Designing a Minibinder Against a Bacterial Peptidase

The target is a peptidase from Pseudomonadota, or possibly one domain of it. Its binding site is a patch of strands bordered by loops, and the binder is an 84-residue miniprotein.

Target sequence: MSACAGSEPFALQVIGNSMMPEFPDGCIVIIEPDGVIKDGSYVVADTDEEVLLRRARTDGNKWWLEALEPGHPDIPSPGPTSMRGLVIQRAGRRRKDRKYYL

Starting binder sequence: DDLTLDEIIAVAREVVEEVLKEEPDVKMKIVETEVEKDGETFTLSIVFRKLSDNTYAVIVMAWRDNDDGDDEMELYVFRIKLKQ

A model of the two together, with the target as the first chain:
């Protein structure tokens, strides 16, 4: 992925349980492509196999993508320029399930 | 009844215009607001992001506020143009 100045925010529906309990299956996330990604940010990223919602991690030198559920291997990442964007909002069926990440 | 698309767009336009009065240089913001229709209250989460001088991308998520909290969230995606 290259830098995409001017890209719009978009919504995705979470599928699966790899990011439980923070992002339950079926919830909606809002993605800001121009968001600043830091250690611990939630992101949407391309991998060789699929597009995934993950927690981006860095030690200042390398980046990787973590699931929140146990049993999902960390995935090496080239870093934020390879990610579609930052999760800025979660929404669920009920109003109380909403959360902001800005 | 649910809010119509036209009602959602009108609320979003008003919110964006109000934010710009206070923060004319803002590029992106999330704003919550409440709307009443036919005795019912809706909570709207409005994400907007500047695309050009007068054009904004907008995402609205809306929930009907009721005593049992069971309504499904509705999602709206659109662009607005503001006048200069």
């Amino acid at each position: 992925m290259s830098a995409c100045a001017g890209s719009e925010p978009f919504a995705l529906q979470v599928i699966g349980n790899s990011m439980m309990p923070e992002f339950p299956d079926g919830c909606i996330v809002i993605i800001e492509p121009d968001g600043v990604i830091k250690d611990g940010s939630y992101v949407v990223a391309d991998t060789d196999e699929e597009v995934l919602l993950r927690r981006a991690r860095t030690d200042g030198n390398k980046w990787w993508l973590e699931a929140l559920e146990p049993g999902h291997p960390d995935i090496p990442s080239p870093g934020p320029t390879s990610m579609r964007g930052l999760v800025i909002q979660r929404a669920g069926r009920r109003r109380k399930d909403r959360k902001y990440y800005l | 009844d649910d809010l119509t698309l036209d009602e959602i767009i009108a609320v979003a336009r008003e919110v964006v215009e109000e934010v710009l009065k206070e923060e004319p240089d803002v590029k992106m913001k999330i704003v919550e607001t409440e709307v009443e229709k036919d005795g019912e209250t809706f909570t709207l989460s409005i994400v907007f992001r500047k695309l050009s001088d007068n054009t904004y991308a907008v995402i609205v998520m809306a929930w009907r506020d009721n005593d049992d909290g069971d309504d499904e969230m509705e999602l709206y995606v659109f662009r607005i143009k503001l006048k200069q």

The middle of the site includes the target's nonpolar Phe10, Ile28, Ile30, Ile88 and Ala91. Acidic Glu8, Glu32 and Asp34 lie toward one side and Arg93, Arg94, Arg95 and Arg98 toward the other, with Tyr100 and Leu102 in the tail. The binder presents a four-stranded sheet to this surface.

All structures here are predicted, and each binding outcome is computed from their interfaces rather than measured. Every variant is compared with its parent, the best design up to that point. Mutations always refer to the binder.

1. Asp67Pro alters a loop residue that has no lasting contact with the target. The mutation makes predicted binding no different, and the parent is kept. The proline also stays clear of the target. A salt bridge appears between binder Glu72 and target Arg93, but brings no evident benefit.

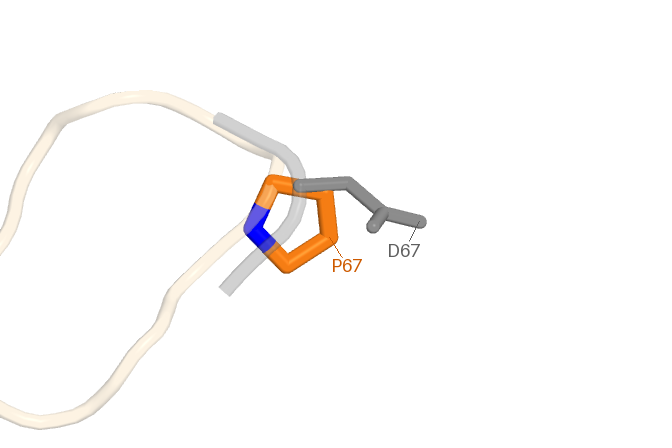
Asp67Pro, with no target residue near enough to draw; close-ups show the old side chain in gray, the new one in orange and target residues in blue. Each close-up shows one of several predicted models, with close polar atoms joined by dashes; only those that persist from model to model count as bonds in the text.

2. Asp70Glu lengthens an acidic loop residue that only grazes target Arg93. The computed call is that binding is flat, so the parent stays. Glutamate makes the same marginal contact, suggesting that a little more reach is not enough to engage this arginine.

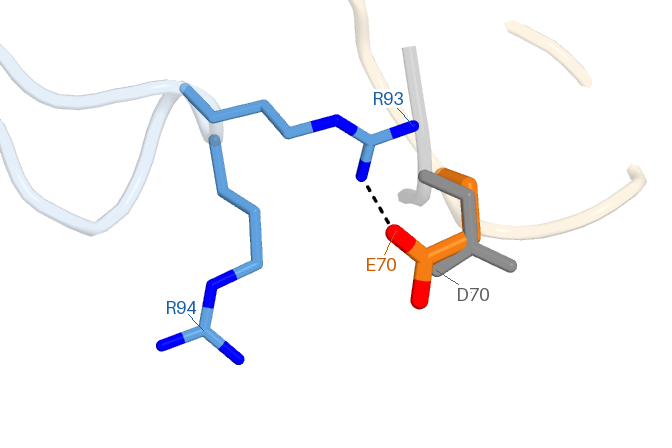
Asp70Glu beside target Arg93 and Arg94.

3. Trp63Glu replaces a third-strand residue that rests against target Ala91, Arg94, Arg95 and Arg98 and hydrogen-bonds to the backbone of Gly92, Arg93 and Arg94. Predicted affinity turns out far lower, and the mutation is dropped. The binder can no longer be placed on the target with confidence, so its new contacts are unknown. Although an acid might seem suited to so many arginines, it probably cannot replace the broad ring or the indole's hydrogen-bond donor.

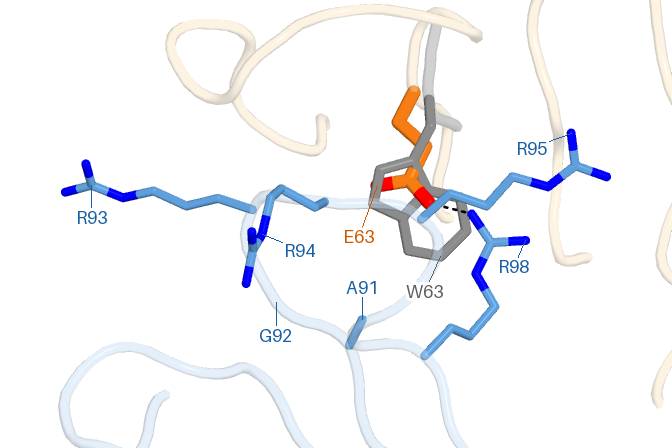
Trp63Glu with target Ala91, Gly92, Arg93, Arg94, Arg95 and Arg98.

4. Met28Leu + Glu72Thr changes a first-strand methionine lying against target Ile88 and Leu102, and a fourth-strand glutamate lying against target Arg93. Modelled affinity stands above the parent's, and this variant becomes the new parent. Leu28 keeps both nonpolar partners and also reaches target Glu32, while Thr72 only brushes Arg93. The less flexible leucine may fit its patch better, but neither mutation is tested alone, so the gain belongs to the pair.

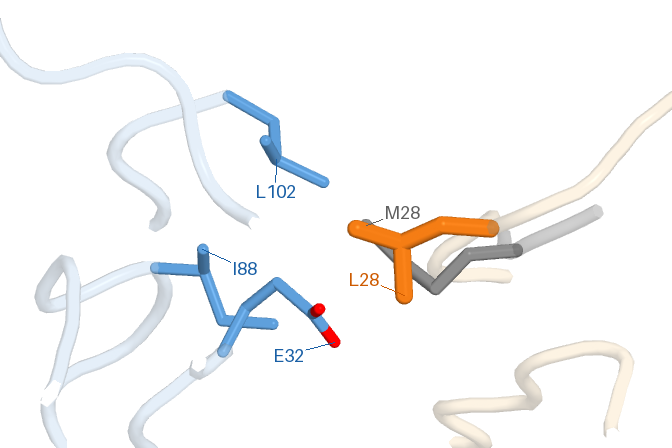
Met28Leu with target Glu32, Ile88 and Leu102.

5. Asp65Asn removes the charge from a loop residue that, in this parent, makes only slight contact with target Arg95. The mutation leaves expected binding about the same and is not retained. Asn65 sits against Arg95 and hydrogen-bonds to it, while binder Thr43 loses its own hydrogen bond to that arginine. One polar contact may simply substitute for another.

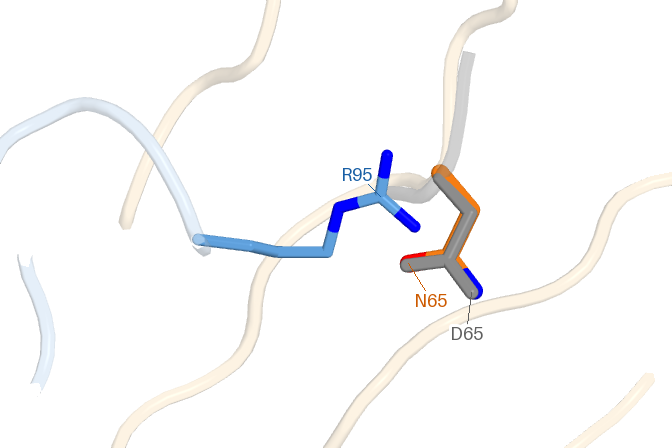
Asp65Asn beside target Arg95.

6. Val47Ala + Arg79His shrinks a second-strand valine at the fringe of target Ile88 and Gln89, and replaces a fourth-strand arginine salt-bridged to target Glu8. By the prediction, binding is flat, and the parent stands. Ala47 just reaches Gln89, and His79 hydrogen-bonds to Glu8. Unless the two effects cancel, a hydrogen bond seems to serve as well as the salt bridge here.

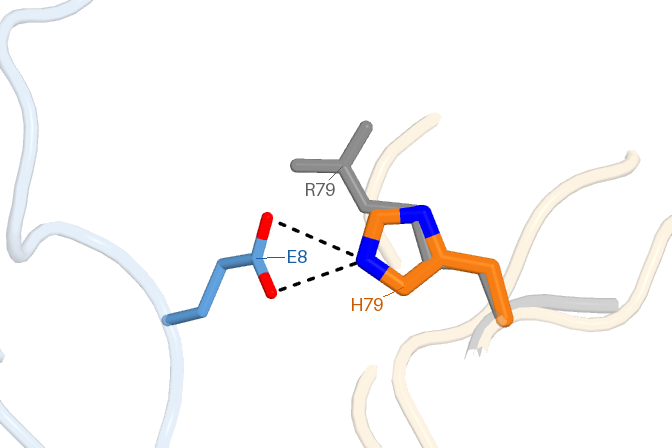
Arg79His beside target Glu8.

7. Thr43Glu + Leu75Asp introduces two acids. Thr43, on the second strand, contacts and hydrogen-bonds to target Arg95; Leu75, on the fourth, lightly touches target Ala11. Computed affinity turns out lower, and both mutations are discarded. Glu43 forms a salt bridge with Arg95, but Asp75 has no lasting partner, and binder Ile30 loses contact with target Ile88. A charge beside the nonpolar patch may cost more than the bridge returns, though the two mutations cannot be judged separately.

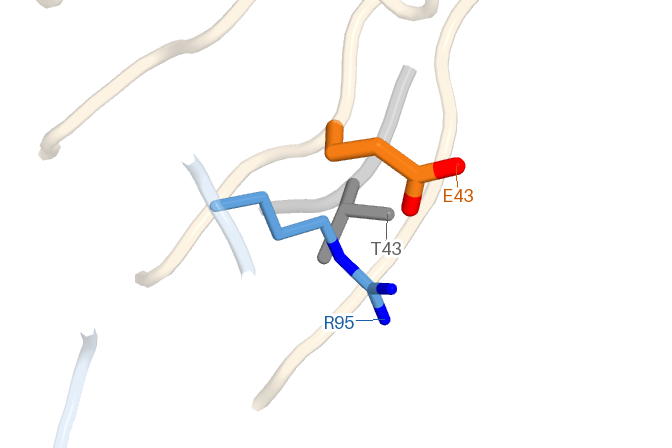
Thr43Glu beside target Arg95.

8. Ile46Val trims a second-strand residue that does not engage the target. Predicted affinity stands level with that of the parent, which is kept. Valine makes no contact either. The hydrogen bond from binder Thr43 to target Arg95 disappears without a clear penalty, suggesting that it contributes little.

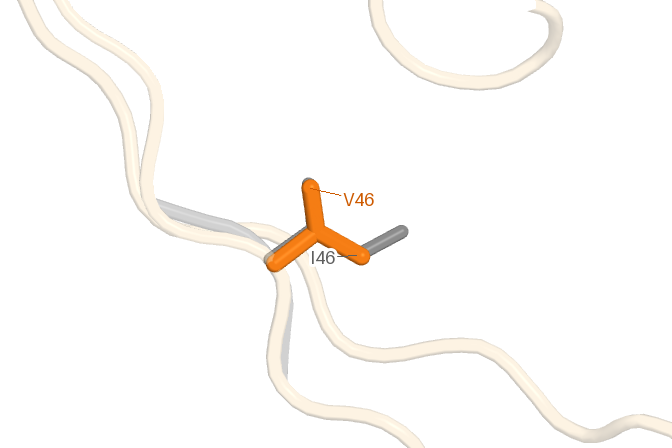
Ile46Val, with no target residue close enough to show.

9. Lys27Val replaces a loop lysine that has no regular partner on the target. This makes modelled binding no different, and the parent is unchanged. Val27 likewise lies outside the interface, which probably explains the result. Binder Arg49 loses some packing against target Glu32, to no apparent effect.

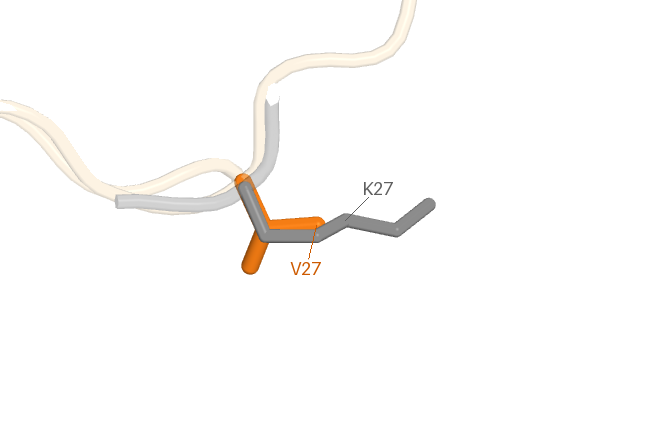
Lys27Val, with no target residue within drawing range.

10. Met61Phe puts an aromatic ring on the third strand, where methionine contacts target Ile30, Gln89 and Ala91. The prediction for this mutation is that binding is up, and it is carried forward. Phe61 keeps all three partners and adds target Ile28, while binder Ser45 gains a hydrogen bond to target Tyr100. The broad, rigid ring probably covers the nonpolar middle of the site more fully than methionine does.

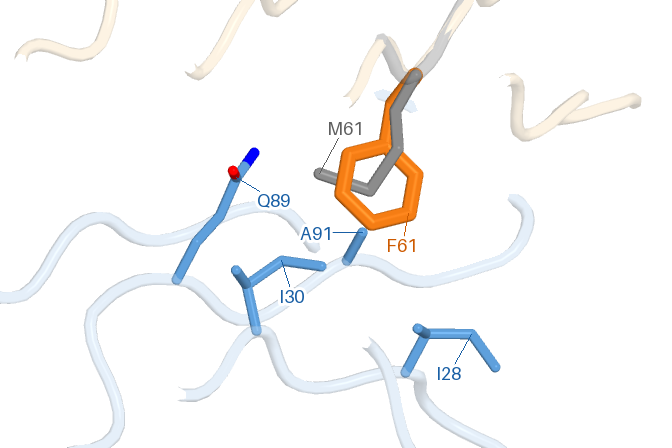
Met61Phe with target Ile28, Ile30, Gln89 and Ala91.

11. Ala10Lys + Asp65Asn changes a helix residue away from the interface and revisits Asp65, which in this parent forms a salt bridge with target Arg95. Expected affinity turns out essentially unchanged, so neither mutation is kept. Lys10 does not engage the target. Asn65 again rests against Arg95 and hydrogen-bonds to it, as binder Thr43 gives up its bond. A negative charge at position 65 appears optional.

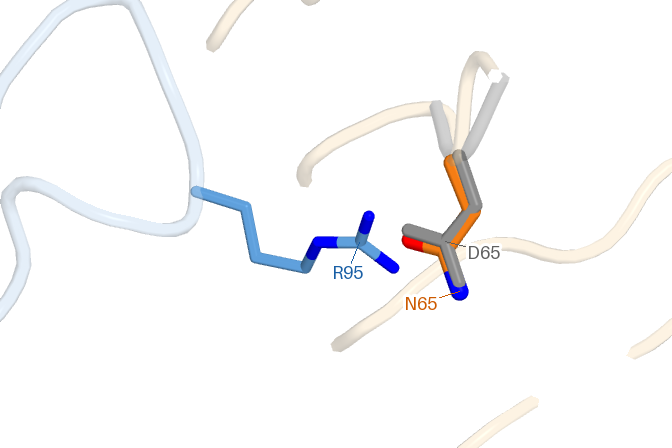
Asp65Asn next to target Arg95.

12. Asp70Asn neutralizes the loop residue at the edge of target Arg93. Computed affinity stands level with the parent's, and the mutation is set aside. Asparagine remains only in glancing contact. With aspartate, glutamate and asparagine all behaving alike, this position seems too peripheral for its charge to matter.

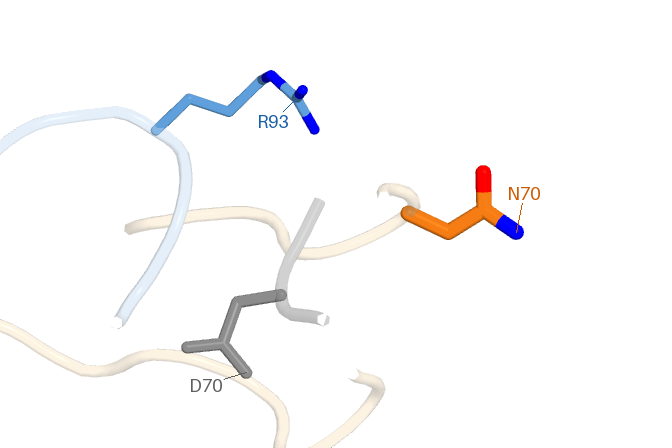
Asp70Asn near target Arg93, with the old binder laid onto the new pose.

13. Met73Asp places an acid on the fourth strand, where methionine now lies along target Arg93. The mutation makes predicted binding weaker and is rejected. Asp73 holds no contact with the target. Binder Thr72 comes against Arg93, but binder Trp63 loses its hydrogen bond to that residue's backbone, and the backbone of binder Asp71 loses its bond to Arg93 too. Methionine probably supports the arginine's hydrocarbon stem and helps position the loop, which short, charged aspartate cannot do.

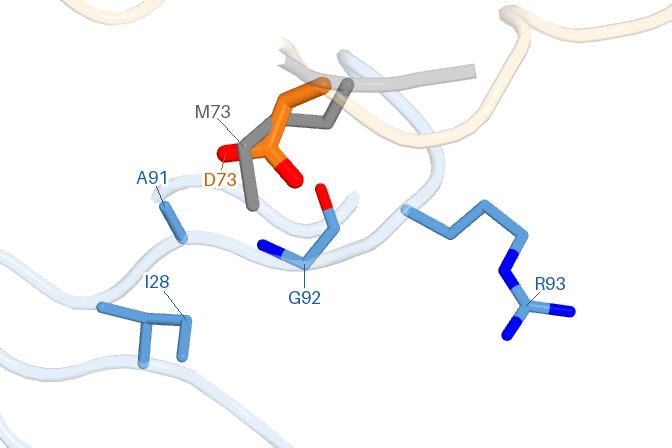
Met73Asp with target Ile28, Ala91, Gly92 and Arg93.

14. Ile59Val removes one carbon from a third-strand residue nestled against target Pro9, Phe10 and Ile30. The modelled call is that binding is down, so isoleucine stays. Val59 reaches only Ile30, and the loss of Pro9 and Phe10 likely leaves a gap in the nonpolar packing. The same substitution is neutral at position 46, which lies outside the interface.

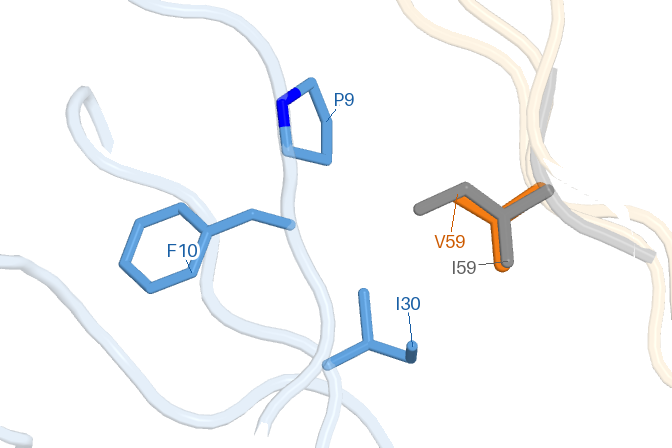
Ile59Val with target Pro9, Phe10 and Ile30.

15. Glu34Gln + Asp71Asn converts two acids to amides. Glu34, on the first strand, skims target Arg95, and the loop residue Asp71 hydrogen-bonds through its backbone to target Arg93. Predicted affinity turns out about the same, and the parent remains. Gln34 loses its slight contact. Asn71 keeps the backbone bond, rests against target Arg94 and Arg95, and hydrogen-bonds to the Arg95 backbone. These added contacts yield no net gain, perhaps because attraction to the basic loop is reduced.

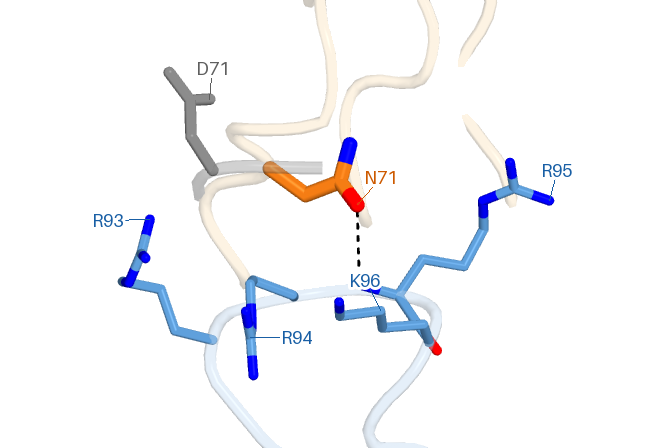
Asp71Asn with target Arg93, Arg94, Arg95 and Lys96.

16. Arg49Lys exchanges one basic residue for another on the second strand. The arginine contacts target Pro9, hydrogen-bonds to the backbone of target Ser7, and forms salt bridges with target Glu32 and Asp34. Expected affinity stands above the parent's, and the mutation is adopted. Lys49 preserves all these interactions and also lies against Glu32. Its compact charged tip may fit better between the acids, although so small a change in contacts does not fully explain the gain.

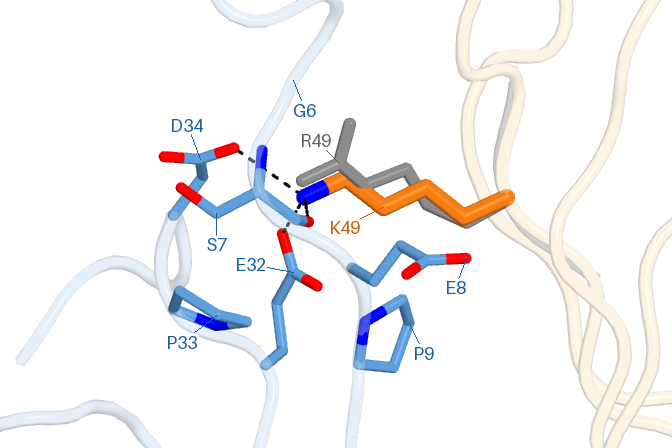
Arg49Lys with target Gly6, Ser7, Glu8, Pro9, Glu32, Pro33 and Asp34.

17. Lys50Gln + Arg79Lys changes a second-strand residue with no persistent target contact and the arginine paired with target Glu8. Together they make computed binding no different, and the parent is retained. Gln50 stays out of the interface and Lys79 maintains the salt bridge, while binder Ala57 loses contact with Glu8. Position 79 appears to accept several side chains that can bond to this glutamate.

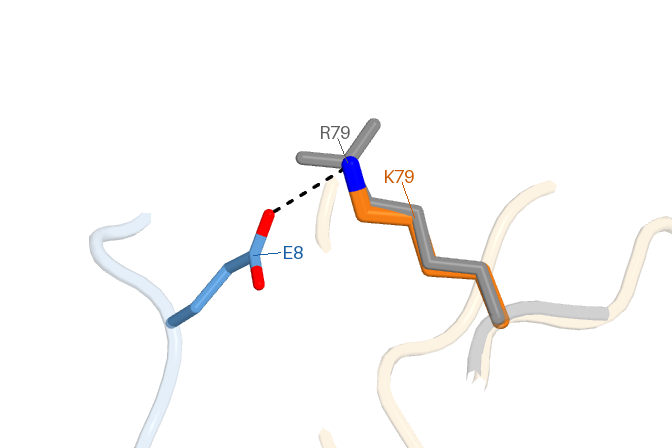
Arg79Lys beside target Glu8.

The best design is variant 16, which carries Met28Leu + Arg49Lys + Met61Phe + Glu72Thr. Its interface is modelled with confidence, and its predicted binding is far stronger than that of the starting design.

Final binder sequence: DDLTLDEIIAVAREVVEEVLKEEPDVKLKIVETEVEKDGETFTLSIVFKKLSDNTYAVIVFAWRDNDDGDDTMELYVFRIKLKQ

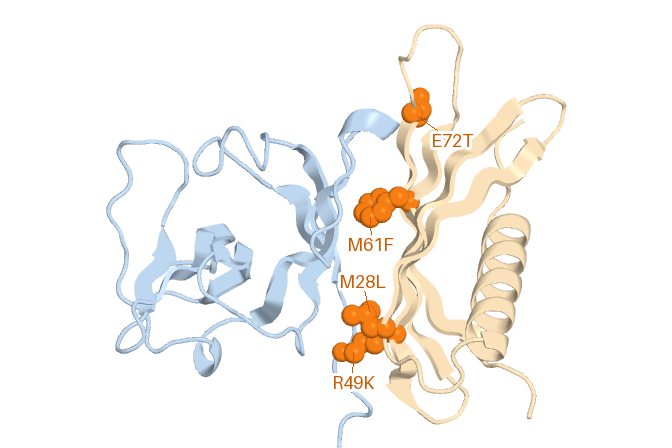
The final complex, with the target in pale blue, the binder in pale orange and the side chains that differ from the start as orange spheres.

For this target, the predictions favor close nonpolar packing across the binder's third strand. Position 59 prefers isoleucine, which reaches target Pro9 and Phe10 as well as Ile30. Position 61 prefers a phenylalanine ring over target Ile28, Ile30, Gln89 and Ala91. Tryptophan at 63 appears to anchor the target's arginine-rich loop, helped by a long, uncharged side chain at 73. Leucine at 28 suits target Ile88 and Leu102, although its predicted benefit is seen only together with Thr72.

Among the polar contacts, the predictions favor lysine at 49, facing target Glu32 and Asp34. Position 79 accepts arginine, histidine or lysine opposite target Glu8, and position 65 accepts aspartate or asparagine beside target Arg95. Binder Ile30, Glu32 and Ser45 all meet the target's tail, but they are never varied, so their preferences remain open.

The predictions argue against shortening Ile59, combining acids at 43 and 75, or replacing Trp63 or Met73 with an acid. Near the target's arginines, side chains that pack against the loop and help secure its backbone are favored over added negative charge.